The starting design is a 65-residue helical minibinder that rests its first and third helices against a largely helical patch of hypoxanthine/guanine phosphoribosyltransferase from Methanococcus vannielii.

Target sequence: MKRLLENSLETCPIVKRGPYHYFIHPISDGVPLVEPELLRDVSTRVIKMIDTNVDKIVTAEAMGIPIVTAVSIATDIPYVIMRKREYLLEGEVPVHQETGYSKGELYLNGINKGDKVVILDDVISTGGTLVAIIRALKRAGADIKDVVCIIDRGQGKNIVEKETGYKVKTLVKIEVVDGKVKILE

Starting design: NEEEDEKVLKEVMKIFQEMDDGDEEGLQKLKQMYEKEEKSPNPNARVLRRIAMLIILAENEIKNA

Here is the predicted structure of the unmutated complex.
Amino acid sequence: MKRLLENSLETCPIVKRGPYHYFIHPISDGVPLVEPELLRDVSTRVIKMIDTNVDKIVTAEAMGIPIVTAVSIATDIPYVIMRKREYLLEGEVPVHQETGYSKGELYLNGINKGDKVVILDDVISTGGTLVAIIRALKRAGADIKDVVCIIDRGQGKNIVEKETGYKVKTLVKIEVVDGKVKILE
Amino acid sequence: NEEEDEKVLKEVMKIFQEMDDGDEEGLQKLKQMYEKEEKSPNPNARVLRRIAMLIILAENEIKNA
């Protein structure tokens, strides 16, 4: 019998925007409703696949937050949230170190050199943001123990591993085929 | 003491991480560890809360297996 995460993905709505089809799901979007049972299904599976002997969990706003909160409450591991705005605190690291007229879209706070961390986020697609997050944590001196995303919907895992050497663990791999979500793994 | 509490919590997490979907035996081990701490001379509330949370997750997983 399929788990709640997988069943909910197979029945979620698909929205077309230009040439792109987007699934809408409580894990990736918080829409229409985030059920506690879904968070329990997801958090239980995350806890079973990570090194829990770590100092902090790292996530990005917005939809990483419900997941990391459920995991944190169950494990007593604190977490930090990469935010889309600067706070200009000492030790703040811009996640996207772009030059020229480009601006970083995420900012990392609360990581000390030598911290053991788990990265936990909602969806991996192209992998570009996750590569940047991993590099920012390395610049902060963190010891990354695991990298987890709930939903894999692209080729991003291979790109992240090739660019950084880190394997990304995921709970489910999907693709959108004929206007529907299809579970691949 | 603090070192013993951390050893208990590491053991509890190991049991939880090794459980599959229908592991009633693993659930009973978690419950036994909770009872042992609860009945100890000086129960640690933090330890009890963390074990209880993992029991809740394990019960939910077994129910939905």

All structures and binding changes described here come from a computational model's assessment of predicted interfaces, and none is measured. Target residues are always marked as such, and all others belong to the binder.

On helix 1, Phe16 lies across target Thr44, Ile47 and Lys48, Met13 meets target Ile47 and Thr52, and Gln17 hydrogen-bonds to the backbone of target Ile47 and Ile50. In the following loop, the Met19 backbone hydrogen-bonds to target Lys48, and Asp21 forms a salt bridge with target Arg3. On helix 3, Arg46 and Arg50 engage target Asp76, Leu57 and Asn60 lean on target Arg40, and Glu61 pairs with target Arg3 and Lys48. Each variant is made from the running best, initially this design, and compared with it.

For L54F/A65F, the prediction is that binding deteriorates. Leu54, on helix 3, only grazes target Ala74, whereas Phe54 reaches target Ile47; the terminal residue 65 brushes target Met1 in either form. The added hydrophobic contact does not explain the decline, and neither replacement is kept.

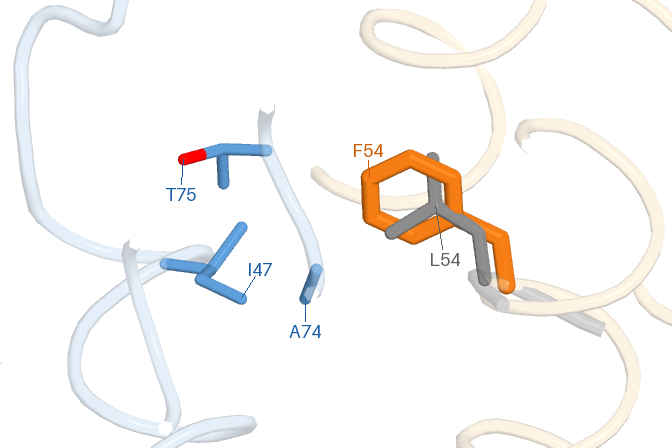
L54F beside target Ile47, Ala74 and Thr75, with the old side chain gray, the new one orange and target residues blue. Here and below, any dashes link polar atoms that lie close in one sampled model; the text follows the consensus of the predictions, so the two can differ.

Q17R/R50A merits attention because it greatly impairs predicted binding. Arg17 keeps the glutamine's backbone hydrogen bonds and adds packing against target Ile47 and Thr52, but Ala50 gives up a hydrogen bond to the target Thr75 backbone and contact with target Asp76. Met13, Met53 and Leu54 gain packing, while Glu61 loses its salt bridge to target Lys48 and its packing against target Arg3. These scattered changes suggest a shifted interface, for which neither replacement alone can be blamed.

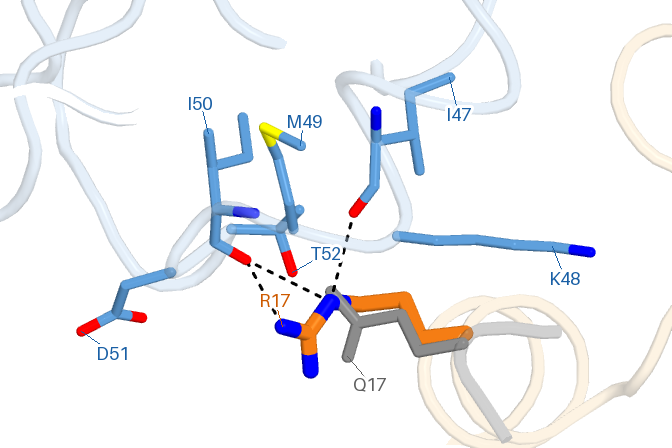
Q17R beside the target stretch from Ile47 to Thr52.

Computed binding after E61K is much weaker. Glu61 sits between the positive charges of target Arg3 and Lys48, and with lysine there the model no longer places the binder reliably. The likely reason is that charge reversal turns attraction into repulsion.

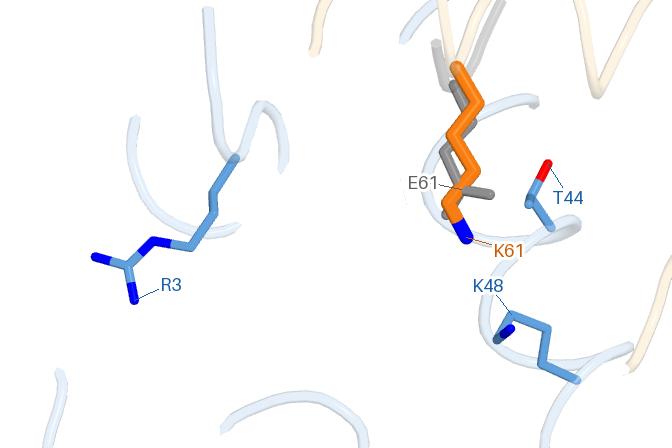
E61K with target Arg3, Thr44 and Lys48.

Per the model, binding after Q17Y/E61M moves sharply downward relative to the running best. No dependable arrangement emerges, so only the old contacts offer guidance. Methionine cannot reproduce the salt bridges of Glu61, and tyrosine may fit poorly where Gln17 meets the target backbone, though the two effects cannot be separated.

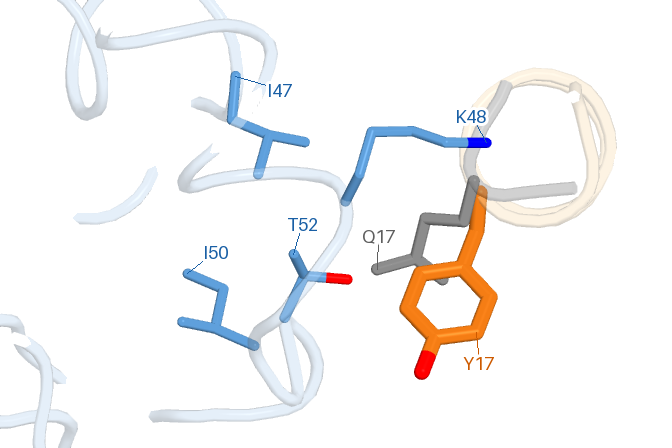
Q17Y with target Ile47, Lys48, Ile50 and Thr52.

F16Q registers in the model as probably far looser than the running best. The ring that covers target Thr44, Ile47 and Lys48 gives way to a polar amide, and the binder's placement becomes uncertain. This patch, which includes the hydrocarbon stem of the target lysine, appears to need a broad nonpolar partner.

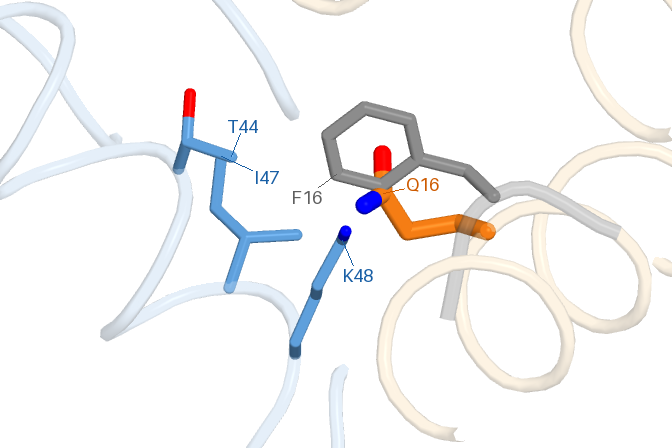
F16Q laid onto the earlier design's pose, with target Thr44, Ile47 and Lys48.

The computed result for F16Y is that binding deteriorates. Tyrosine covers the same target residues as phenylalanine, and Met13, Leu57 and Glu61 gain some packing, but Glu61 loses its hold on target Arg3. The ring seems sufficient to preserve the docking, while the hydroxyl may displace the binder or be costly to withdraw from water.

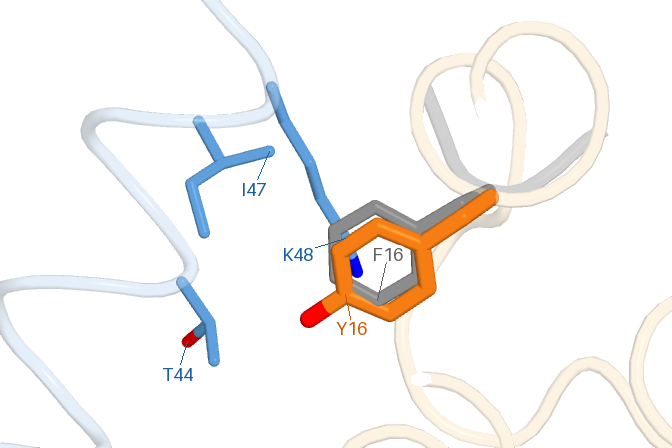
F16Y against target Thr44, Ile47 and Lys48.

R46Q/E61M is of interest because it impairs modelled binding. Gln46 lets go of target Asp76, and Met61 lies against target Thr44 and Lys48 without the glutamate's salt bridges. Nonpolar contact apparently fails to compensate for removing charge pairs at both ends of helix 3, although the cost of each removal is unresolved.

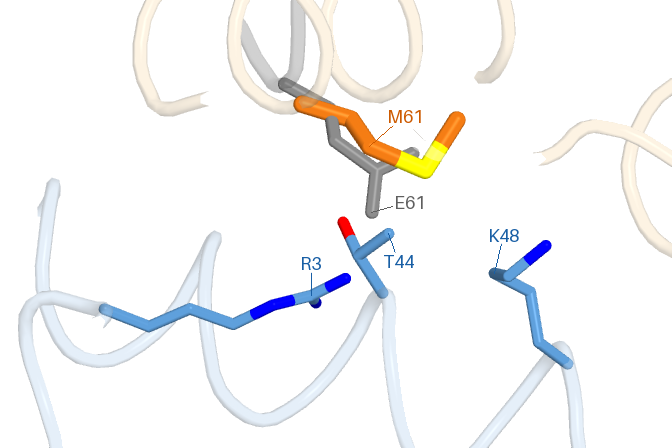
E61M with target Arg3, Thr44 and Lys48.

Predicted binding after F16L/R50Y is much weaker, and the complex cannot be modelled with confidence. Leucine offers target Ile47 and its neighbors less surface than the Phe16 ring, while tyrosine removes the positive charge of Arg50 beside target Asp76. This variant alone cannot show which matters more.

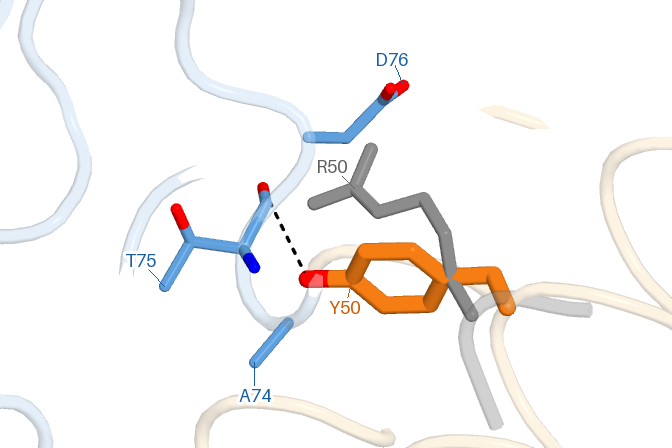
R50Y with target Ala74, Thr75 and Asp76.

In the model, M19K/M53F moves binding far below that of the running best, leaving no trustworthy placement. Met19 bonds to target Lys48 through its backbone, which lysine could also do, but the new side chain may bring like charges together. Met53, on helix 3, only skims target Ile73 and Ala74, where a rigid ring might not fit. Both explanations remain conjectures.

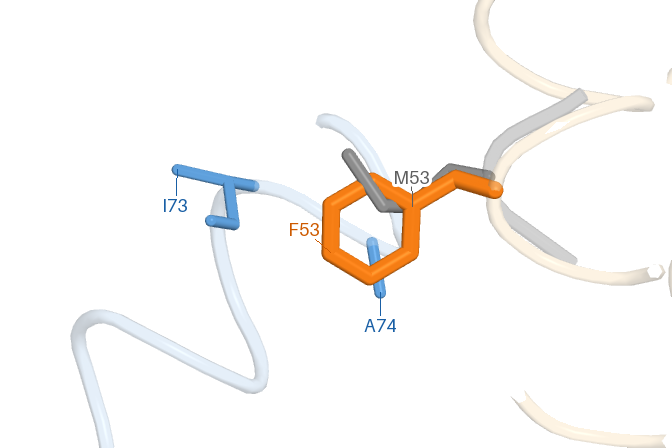
M53F beside target Ile73 and Ala74.

F16M/L54R emerges from the prediction as probably much looser than the running best. Flexible methionine replaces the ring over target Ile47, and arginine introduces a charge where Leu54 lightly touches the nonpolar target Ala74. Either could be harmful, but the new geometry is too uncertain to tell. The starting design remains the running best.

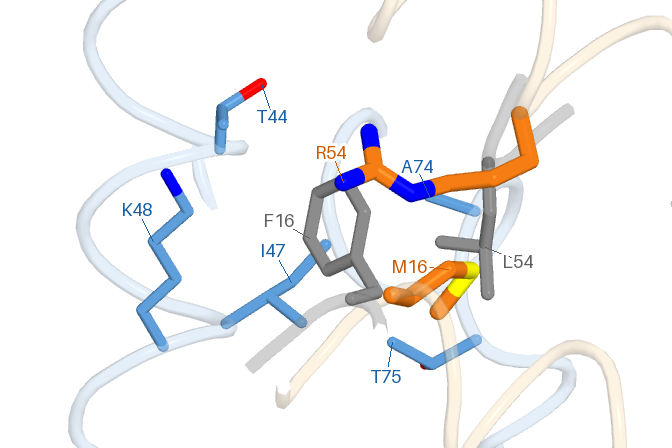
F16M/L54R with target Thr44, Ile47, Lys48, Ala74 and Thr75.

For D21F, the prediction is that binding improves. The loop trades its salt bridge with target Arg3 for a ring lying against target Met1 and Arg3. Elsewhere, Met53 gains contact with target Ile73, Glu61 shifts its packing from target Arg3 to target Thr44 while keeping its salt bridges, and Arg46 loses its bridge to target Asp76. Aromatic rings associate well with methionine and arginine, and with Glu61 already supplying a countercharge, packing may be worth more here than another acid. D21F is carried forward.

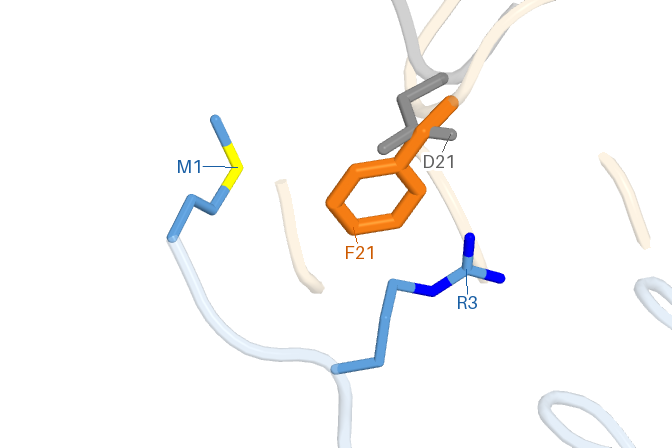
D21F with target Met1 and Arg3.

R46M/L57I deserves notice because it severely impairs computed binding. In the running best, Arg46 has only marginal contact with target Asp76, whereas Leu57 sits against target Arg40 and Thr44. Isoleucine branches closer to the backbone and may spoil that fit, but the variant yields no reliable complex and the two replacements are not tested separately.

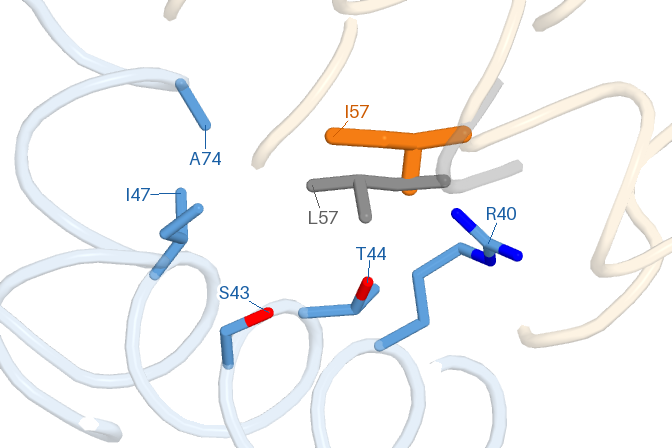
L57I among target Arg40, Ser43, Thr44, Ile47 and Ala74.

Expected binding after D20Q is about the same. Aspartate and glutamine alike make only glancing contact with target Lys48, so the charge at this loop position seems to contribute little. The replacement is not retained.

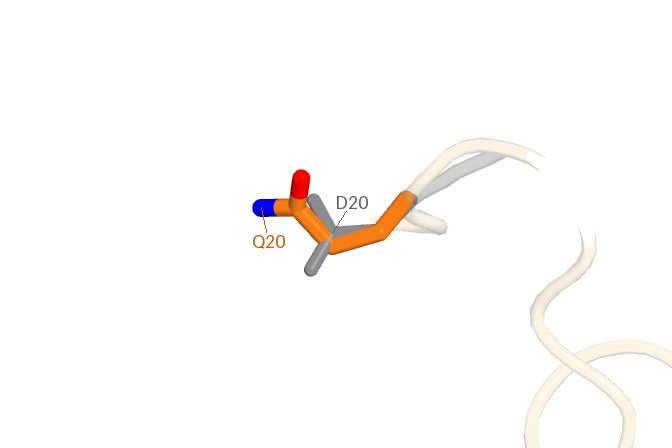
D20Q, with no target residue close enough to be drawn.

According to the model, binding after N60Q/K63N moves upward relative to the running best. Asn60 simply rests against target Arg40. The longer Gln60 keeps that contact, adds a hydrogen bond to it, and reaches target Glu37, touching the residue and hydrogen-bonding to its backbone. Farther along helix 3, Asn63 abandons the salt bridge that Lys63 makes with target Glu37. The glutamine's reach is a plausible source of the gain, although no variant isolates it. Both replacements join D21F in the running best.

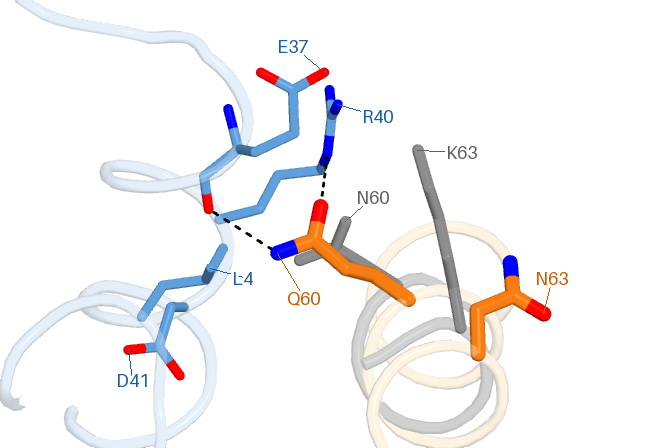
N60Q/K63N with target Leu4, Glu37, Arg40 and Asp41.

E18A registers as probably indistinguishable from the running best in predicted binding. Neither side chain at this helix 1 position makes lasting contact with the target, which fits the neutral result. Glu18 stays.

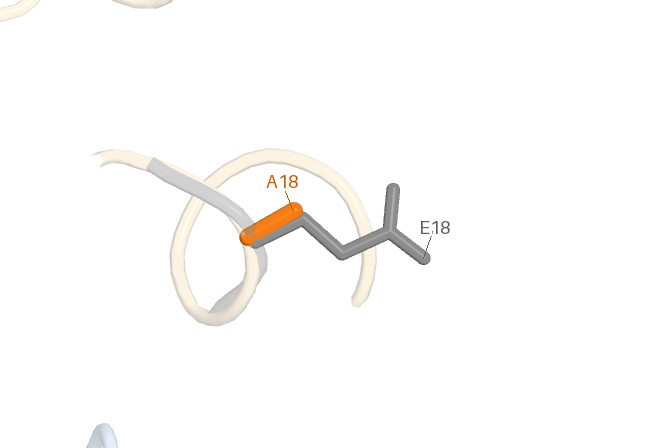
E18A, with no target residue near enough to appear.

The computed result for R50Y alone is that binding holds roughly steady. Tyr50 still lies against target Thr75 but loses the arginine's hydrogen bond to that backbone and the salt bridge it makes with target Asp76 in the running best. Arg46 takes up the bridge, which may offset the loss. This tolerance points to F16L as the likelier problem in F16L/R50Y, although the surrounding sequence differs. R50Y is not kept.

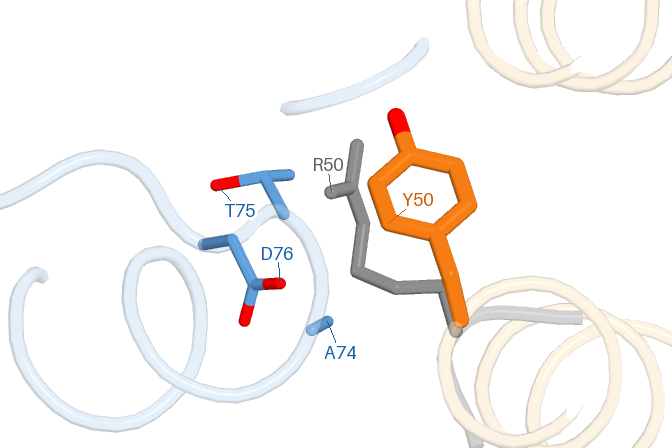
R50Y beside target Ala74, Thr75 and Asp76.

R50V/E61D merits attention because it improves predicted binding. Val50 relinquishes the arginine's polar bonds and only brushes target Ala74, Thr75 and Asp76, while Arg46 settles against that aspartate and forms a salt bridge. The shorter Asp61 keeps the bridge to target Arg3, but loses those contacts that Glu61 makes with target Lys48 and Thr44, and sits near the like-charged target Asp41. The contacts do not readily explain the gain, and neither replacement can be credited alone. Both are carried forward.

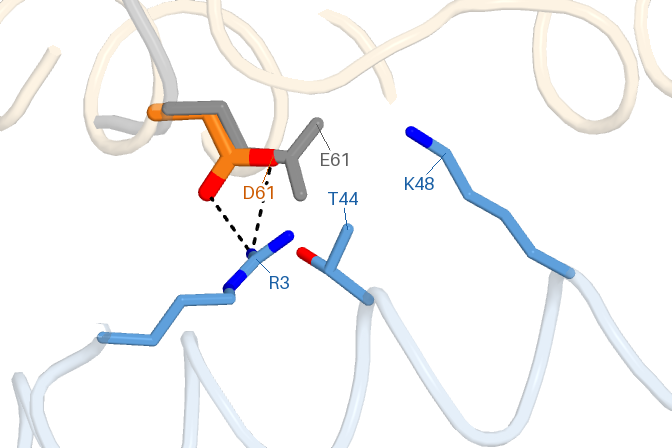
E61D with target Arg3, Thr44 and Lys48.

The best design overall is therefore D21F/R50V/N60Q/E61D/K63N. Its interface is modelled with confidence, and it is predicted to bind far better than the starting design.

Final design: NEEEDEKVLKEVMKIFQEMDFGDEEGLQKLKQMYEKEEKSPNPNARVLRVIAMLIILAEQDINNA

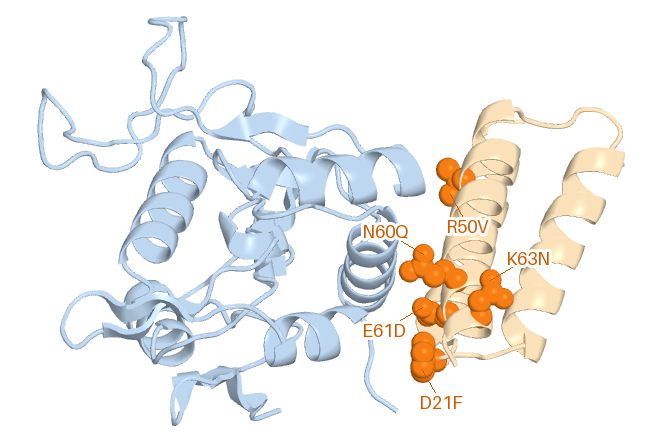
The whole final complex, with the target pale blue, the binder pale orange and the side chains that differ from the start as orange spheres.

The predictions favor a binder that covers target Thr44, Ile47 and Lys48 with phenylalanine at position 16. The best design surrounds this ring with nonpolar Met13, a Gln17 that hydrogen-bonds to the target backbone, and a backbone hydrogen bond from Met19 to target Lys48, although none of these is varied alone. Target Arg3 is best served by an aromatic ring at position 21 together with an acid at position 61. Around target Glu37 and Arg40, the preferred combination is leucine at 57 for packing and glutamine at 60 for hydrogen bonding. Target Asp76 finds positive partners in Arg46 and Arg49, so position 50 can be a small nonpolar residue, with Met53 covering target Ala74 nearby.

The predictions most clearly disfavor a polar replacement for Phe16, even tyrosine, and a positive charge at position 61. Variants with leucine or methionine at 16, methionine at 61, a bulkier residue at 17 or 54, or isoleucine at 57 also fare poorly, though each carries a second replacement. Salt bridges need not all be preserved: those from positions 21, 50 and 63 disappear in variants with better predicted binding, whereas the one between position 61 and target Arg3 persists in every running best.